The starting design was an antibody Fv directed at a DUF995 domain-containing protein from Roseobacteraceae. All structures and outcomes here were computed, and none was tested experimentally.

Target: MIYSSFGQHTRSLISSRFCATAIAAGIALCASSAVHAQTFMTQGELLATIPGSQMSGVSNQDNKTPWVQAYSKATQKKTGKYNGIWGGKDKYTGEFFVKGDQWCEKGDWGQKCWSVERVSAKELRIYDNGKPKKNTWMLK

Starting design: VH: QITLKESGPTLVKPTQTLTLTCTFSGFSLSTSFFIISWIRQPPGKALEWLALIDKSGDTDNNPSLKSRLTVTKDTSKNQVVLTMTNMDPVDTATYYCARITPGLFFAYWGQGTLVTVSS VL: DIQMTQSPSSLSTSVGDRVTITCRASQGINDGLAWYQQKPGKAPKLLIYEISSLVSGVASRFSGSGSGTDFTFTISSLQPEDVATYFCQQSSGLPYTFGQGTKLEIK

The two are predicted to dock like this:
Amino acid sequence: MIYSSFGQHTRSLISSRFCATAIAAGIALCASSAVHAQTFMTQGELLATIPGSQMSGVSNQDNKTPWVQAYSKATQKKTGKYNGIWGGKDKYTGEFFVKGDQWCEKGDWGQKCWSVERVSAKELRIYDNGKPKKNTWMLK
Amino acid sequence: QITLKESGPTLVKPTQTLTLTCTFSGFSLSTSFFIISWIRQPPGKALEWLALIDKSGDTDNNPSLKSRLTVTKDTSKNQVVLTMTNMDPVDTATYYCARITPGLFFAYWGQGTLVTVSS
Amino acid sequence: DIQMTQSPSSLSTSVGDRVTITCRASQGINDGLAWYQQKPGKAPKLLIYEISSLVSGVASRFSGSGSGTDFTFTISSLQPEDVATYFCQQSSGLPYTFGQGTKLEIK
Repeated sequence: MIYSSFGQHTRSLISSRFCATAIAAGIALCASSAVHAQTFMTQGELLATIPGSQMSGVSNQDNKTPWVQAYSKATQKKTGKYNGIWGGKDKYTGEFFVKGDQWCEKGDWGQKCWSVERVSAKELRIYDNGKPKKNTWMLK
Repeated sequence: QITLKESGPTLVKPTQTLTLTCTFSGFSLSTSFFIISWIRQPPGKALEWLALIDKSGDTDNNPSLKSRLTVTKDTSKNQVVLTMTNMDPVDTATYYCARITPGLFFAYWGQGTLVTVSS
Repeated sequence: DIQMTQSPSSLSTSVGDRVTITCRASQGINDGLAWYQQKPGKAPKLLIYEISSLVSGVASRFSGSGSGTDFTFTISSLQPEDVATYFCQQSSGLPYTFGQGTKLEIK
């Protein structure tokens, strides 16, 4: 079986049973596999990554306002607290928890859960109702 | 729970200055994140955003009304105040205060107060 | 200013029907779109933020979709308590602006 890619891009072919399979001479790239399988972080991966970290991003609403959030370590109930700074000056607080394989946050503004894709060691892409958001979350 | 309540005069004569107060409960202007906006709705018409003030005291006014509007806060009274000068009958509307969440949308509104501008 | 244009301006339909209301922005507004319900004499109530995110406690029959400049609000099965005016709001740029509203009635 004929090909492999080098480096980190090998992971992009996670449609596992898929393409490790067949030979013909043709270059049958399983590009089609890209249409359906985003690899979302599991609950365990989320809890290993986000609690105890600092995160930053840009608001997807205005594509302009920066935010920074610092997360406490998770309790044994898989919950914790965060504090944030909106627009470089406005402080706020909230709580985090996990719901299945989703990362969830709540505060006096409401509650929101996301599926999360790890793009790189320091970049997370969030998904809302299956749609990726333009502005990613950056680990510090 | 978080509540907001507008108070002030319900009848104002043309050219007078309107002063409206928004009083908060369920959160503190001294410790909580907030961005507070004033929004009005003329009878039977669309909502119009007037102005905002944030926790640091920075303000933005709707450019169409900029010189007429002043927004201030009093953290010790847990209040935000709108002042609007040179009132005219076209300014007759229900006036709301509302709190923006960090996502820039209005999750918390006061009940509104109707202000009628007439002789 | 970013102008928000809603369609239709009014709608009369039956309990159980699917309701669709559209909102068009005069320029791209990113994810900065919210939908509100307003009953006569009452303050607006936020139903949906960031195009499609339901506020906690809002019924699942309400939904939002769209991108760029074109957005849709849907009630999957109209209930009697949904009689109200609905409007969109953009938060992508100041001044924040609202659609003119859609008055929803039951036949």

Numbering runs sequentially along each chain. Heavy-chain CDR-H3 lay against target Trp86 and Trp109. Salt bridges joined heavy-chain Asp54 and Asp58 to target Lys89, and heavy-chain Arg99 to target Asp108. Light-chain CDR-L1 paired backbone to backbone with target Asn60 and Gln61, while CDR-L2 reached target Lys112 and Asp128. Each design was made from and compared with the template, meaning the best design so far.

## Design 1

Light-chain Ser53Arg scored far below the starting template. The CDR-L2 serine had hydrogen-bonded to target Asp128. Arginine might seem a natural partner for that acid, but no reliable pose was predicted, possibly because the long side chain did not fit.

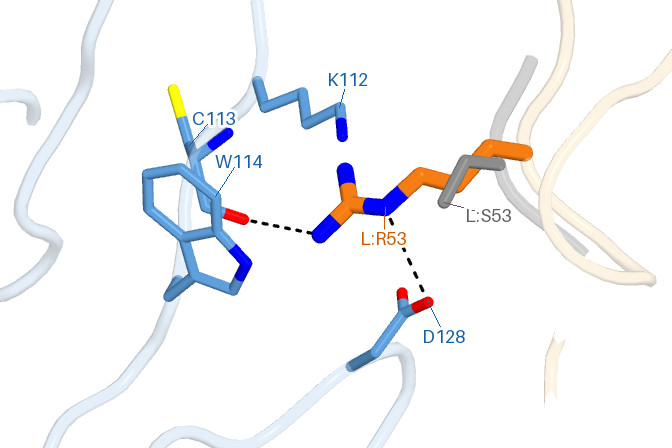
Light-chain Ser53Arg near target Lys112, Trp114 and Asp128, with the old side chain gray, the new one orange and target residues blue. Here and below, any dashes link polar atoms that lie close in one sampled model; the text counts only contacts that most of the models share.

## Design 2

Heavy-chain Thr101Val with light-chain Asp31Glu gave a predicted gain and became the template. In CDR-H3, valine kept threonine's contact with target Trp109, offering the ring a wholly nonpolar surface. In CDR-L1, the longer glutamate preserved the backbone hydrogen bond to target Asn60 and the salt bridge to target Lys133. Light-chain Glu50 also no longer sat near the like charge of target Asp128. Either mutation could have been responsible.

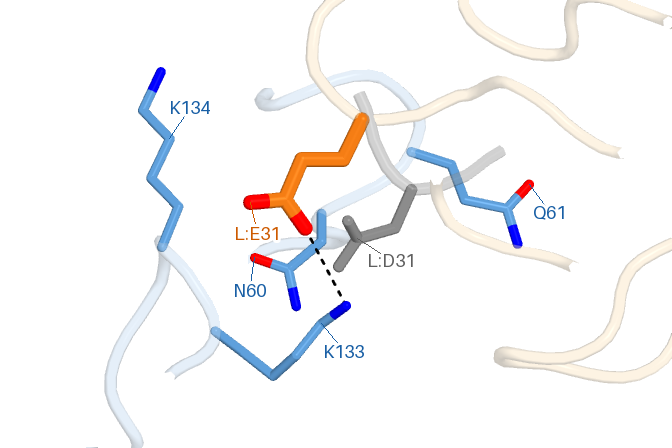
Light-chain Asp31Glu with target Asn60, Gln61, Lys133 and Lys134.

## Design 3

Light-chain Ser53Trp brought a predicted loss. Serine's hydrogen bonds to target Asp128 and Lys133 gave way to packing against those residues and target Lys131 and Pro132. Together with the arginine result, this suggested that a small polar side chain suited the site better than a bulky one.

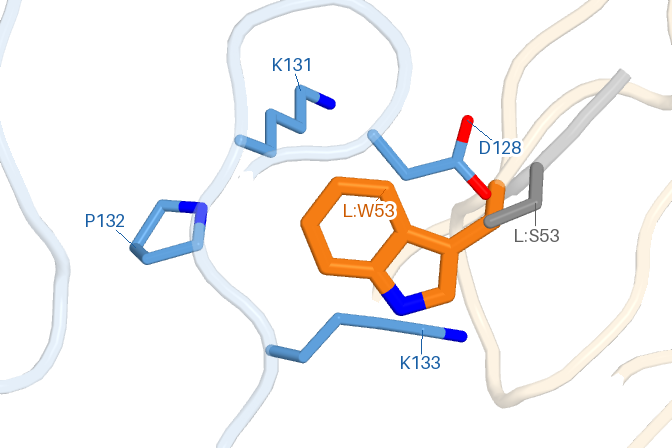
Light-chain Ser53Trp beside target Asp128, Lys131, Pro132 and Lys133.

## Design 4

With light-chain Ser92Asn, the design scored about level with the template and was not kept. Both CDR-L3 side chains only grazed the target loop around Gln61 and Asp62. Light-chain Asn30 gained a hydrogen bond to target Lys134 while light-chain Glu31 lost its bond to target Asn60, changes that may have offset each other.

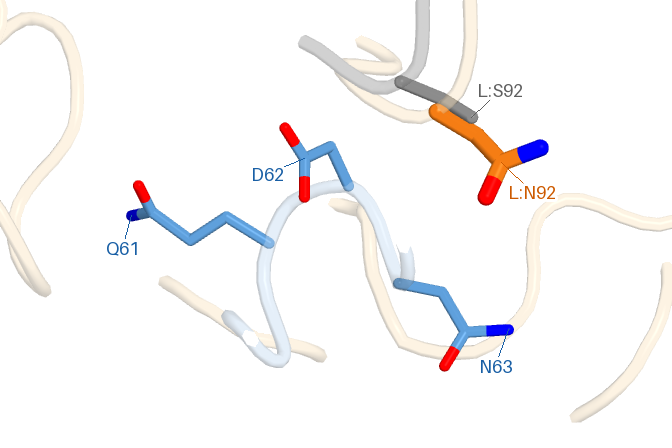
Light-chain Ser92Asn with target Gln61, Asp62 and Asn63.

## Design 5

Heavy-chain Lys55Tyr and Ser56Asp together produced a large predicted loss. The original CDR-H2 residues had lightly touched the target stretch from Lys89 to Lys91, and the mutant could not be placed with confidence. Making an already acidic loop more negative near target Asp90 may have hurt, as may tyrosine's bulk.

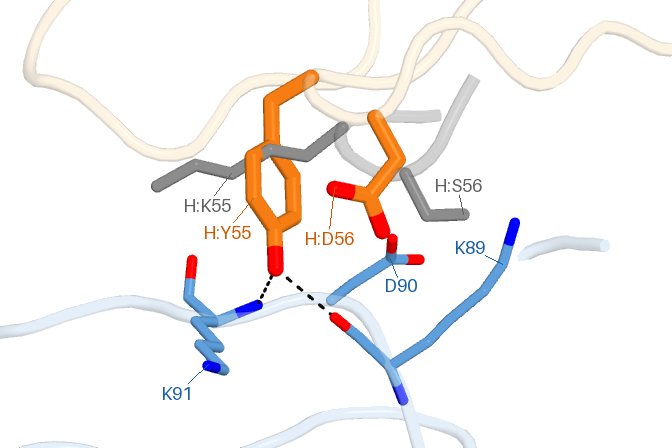
Heavy-chain Lys55Tyr and Ser56Asp near target Lys89, Asp90 and Lys91.

## Design 6

The pairing of heavy-chain Ser56Arg and light-chain Ser52Asn scored below the template. Where the serines had made only glancing contact, arginine rested against target Lys89 and asparagine against target Lys131. Packing was lost elsewhere, at target Asp108 and Lys133. A positive charge beside a lysine was a plausible cost, though neither mutation was tested alone.

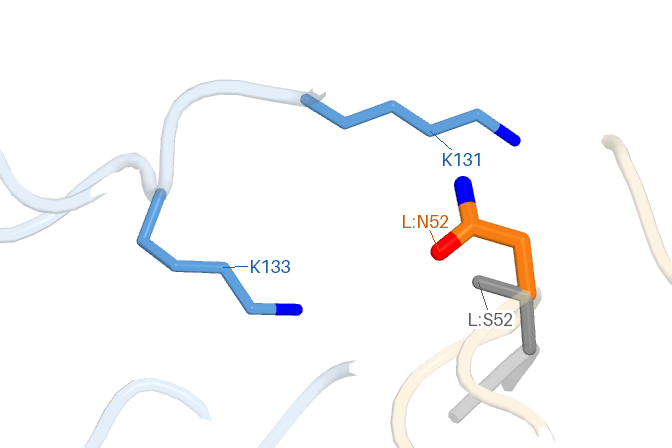
Light-chain Ser52Asn with target Lys131 and Lys133.

## Design 7

A large predicted loss followed light-chain Ser91His. This CDR-L3 serine had hydrogen-bonded to target Gln61, and with histidine no dependable pose emerged. The ring was probably too large to stand in for a hydroxyl beside a glutamine that several binder loops surrounded.

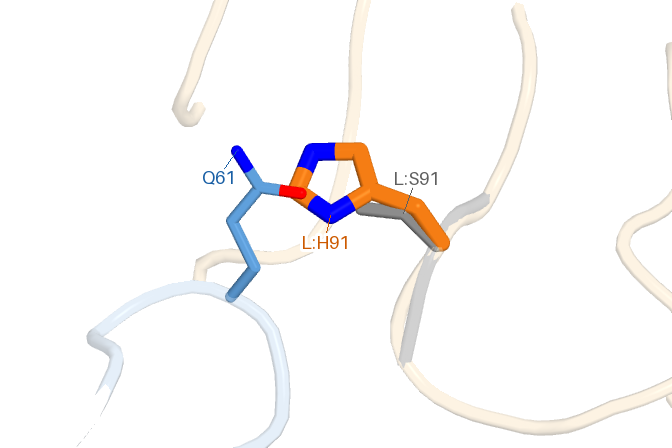
Light-chain Ser91His beside target Gln61, with the variant laid onto the earlier design's pose.

## Design 8

Heavy-chain Ile35Leu plus Pro102Tyr scored below the template. In CDR-H1, isoleucine had brushed target Trp86, whereas leucine found no consistent partner. In CDR-H3, proline had packed against target Trp86, but tyrosine met target Trp109 and the pose shifted. The large ring may have driven that shift, although the leucine could have contributed.

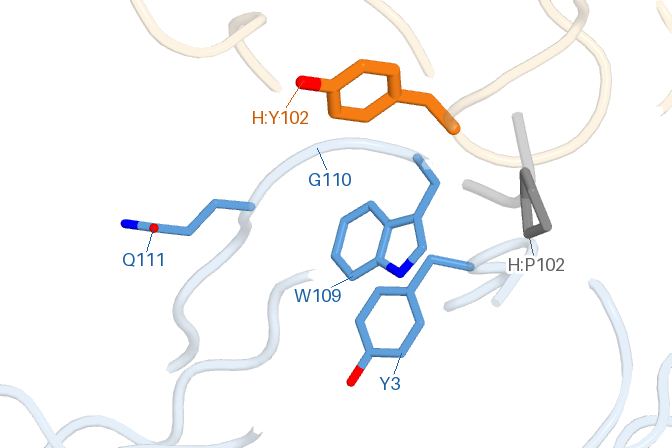
Heavy-chain Pro102Tyr near target Trp109, Gly110 and Gln111, with the old binder laid onto the new pose.

## Design 9

Heavy-chain Pro102Ala gave a predicted loss. Alanine gave up the packing against target Trp86 and only skimmed target Trp109, while contacts around target Asp108 rearranged. Both designs that replaced this proline fell short, suggesting that its compact, rigid ring helped fit the loop to the aromatic patch.

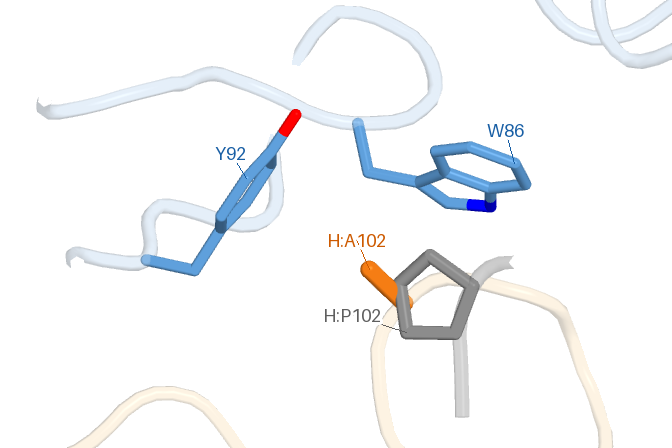
Heavy-chain Pro102Ala with target Trp86 and Tyr92.

## Design 10

Combining heavy-chain Val101Trp and Leu104Trp led to a predicted loss. The first tryptophan lay against target Trp109, as valine had. The second hardly reached target Gln61 and lost leucine's faint contact with target Trp109. The extra CDR-H3 bulk apparently bought little packing, and light-chain Tyr49 lost its hydrogen bond to target Asp128.

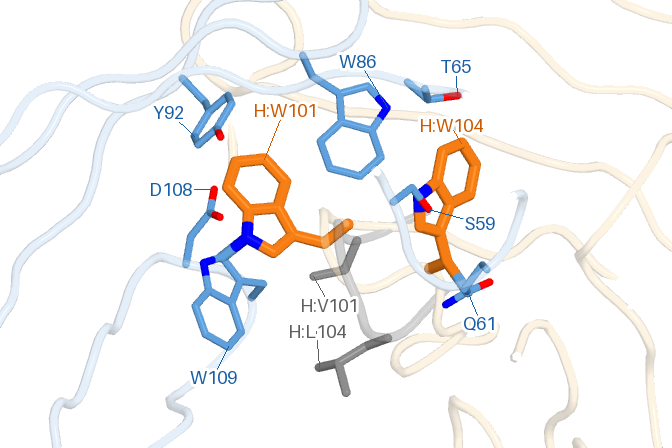
Heavy-chain Val101Trp and Leu104Trp among target Gln61, Trp86, Tyr92 and Trp109.

## Design 11

Heavy-chain Lys55Gly with Leu104His scored above the template and replaced it. Lysine had scarcely met target Asp90 and Lys91, whereas glycine made a backbone hydrogen bond to that aspartate, perhaps helped by its flexibility. Histidine exchanged leucine's marginal contacts for packing and a hydrogen bond with target Trp86, a combination suited to a polar ring. Heavy-chain Gly103 and Tyr108 also gained hydrogen bonds, to target Gln61 and Asp108 respectively, though some other contacts disappeared. The two mutations' effects could not be separated.

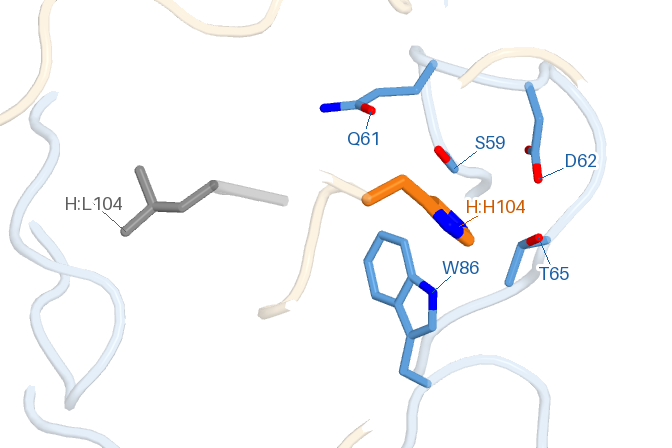
Heavy-chain Leu104His near target Gln61, Asp62 and Trp86, with the old binder laid onto the new pose.

## Design 12

Heavy-chain Phe105Thr yielded a predicted gain and was carried forward. Old and new CDR-H3 side chains alike only grazed target Gln61. The neighbouring heavy-chain His104 switched from target Trp86 to Trp109, and heavy-chain Pro102 also left target Trp86. A smaller residue may have let the loop resettle, but the contacts did not clearly explain the gain.

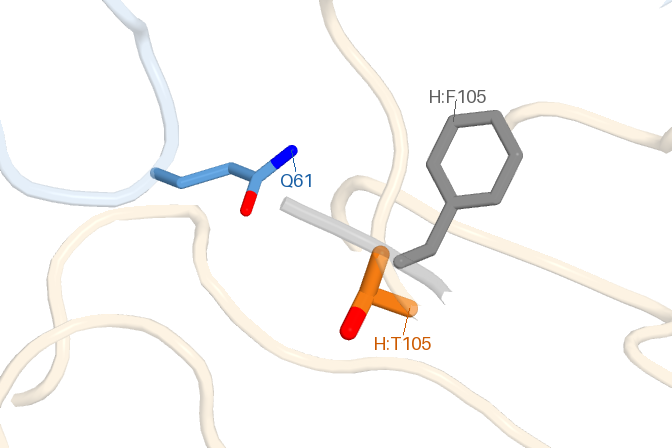
Heavy-chain Phe105Thr beside target Gln61.

## Design 13

Light-chain Tyr49Asp and Ser92Gln together scored far below the template. The framework tyrosine had just reached target Lys112, and its replacement hydrogen-bonded to target Gln61. Glutamine turned serine's slight contact with target Asp62 into packing and a hydrogen bond to that residue's backbone. However, light-chain Glu50 lost its hold on target Asn60, which may have outweighed the new bonds.

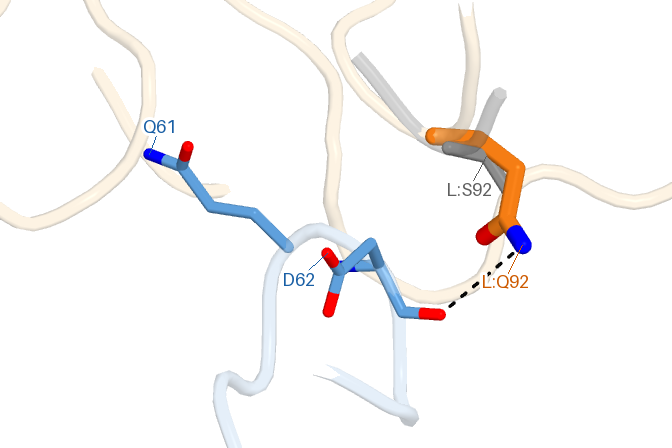
Light-chain Ser92Gln with target Gln61 and Asp62.

## Design 14

For heavy-chain Asp54Tyr with Gly103Ile, the result was a predicted loss. Tyrosine removed a CDR-H2 salt bridge to target Lys89 and made little contact in return, while isoleucine kept glycine's backbone bond to target Gln61. Losing the bridge may have cost more than was saved by relieving repulsion from target Asp90, though a stiffer CDR-H3 could also have mattered.

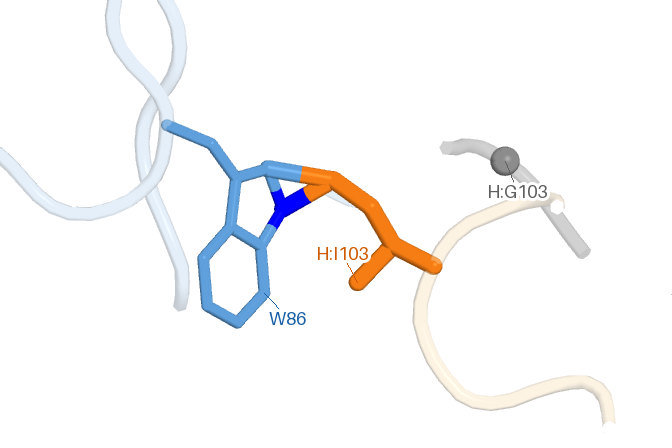
Heavy-chain Gly103Ile near target Trp86, with the old binder laid onto the new pose.

## The resulting design and what the target favored

Design 12 was the best overall, scoring far above the start with a confidently predicted interface. It carried heavy-chain Lys55Gly, Thr101Val, Leu104His and Phe105Thr, plus light-chain Asp31Glu.

Final design: VH: QITLKESGPTLVKPTQTLTLTCTFSGFSLSTSFFIISWIRQPPGKALEWLALIDGSGDTDNNPSLKSRLTVTKDTSKNQVVLTMTNMDPVDTATYYCARIVPGHTFAYWGQGTLVTVSS VL: DIQMTQSPSSLSTSVGDRVTITCRASQGINEGLAWYQQKPGKAPKLLIYEISSLVSGVASRFSGSGSGTDFTFTISSLQPEDVATYFCQQSSGLPYTFGQGTKLEIK

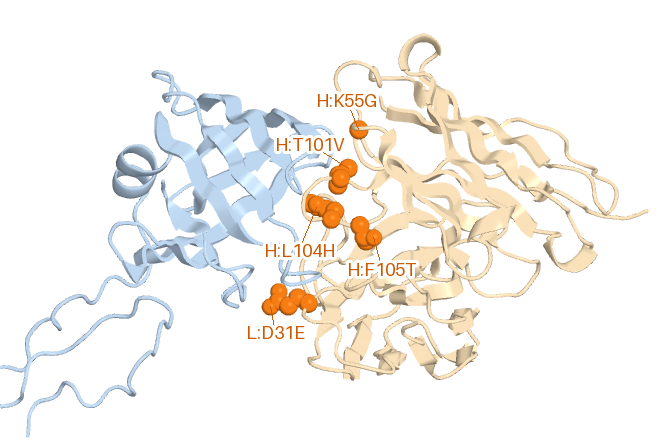
The whole final complex, with the target pale blue, the binder pale orange and side chains that differ from the start as orange spheres.

The predictions favored modestly sized residues against the target's aromatic patch: heavy-chain Val101 and His104 on target Trp109, and heavy-chain Pro102 on target Tyr92, with threonine preferred to phenylalanine at heavy-chain position 105. Complementary charges surrounded this patch, pairing heavy-chain Asp54 and Asp58 with target Lys89, heavy-chain Arg99 with target Asp108, and light-chain Glu31 and Glu50 with target Lys133.

Small residues supplied much of the hydrogen bonding. Light-chain Gly32 and Ser91 and heavy-chain Gly103 held target Gln61, light-chain Ser53 met target Asp128, and heavy-chain Gly55 reached target Asp90.

The clearest changes to avoid were enlarging light-chain Ser53 or Ser91 and replacing heavy-chain Pro102. Paired mutations argued more tentatively against large aromatics added to CDR-H2 or CDR-H3, a charge at heavy-chain position 56, and an acid at light-chain position 49. Overall, the predictions favored compact side chains and preserved polar pairings over added bulk.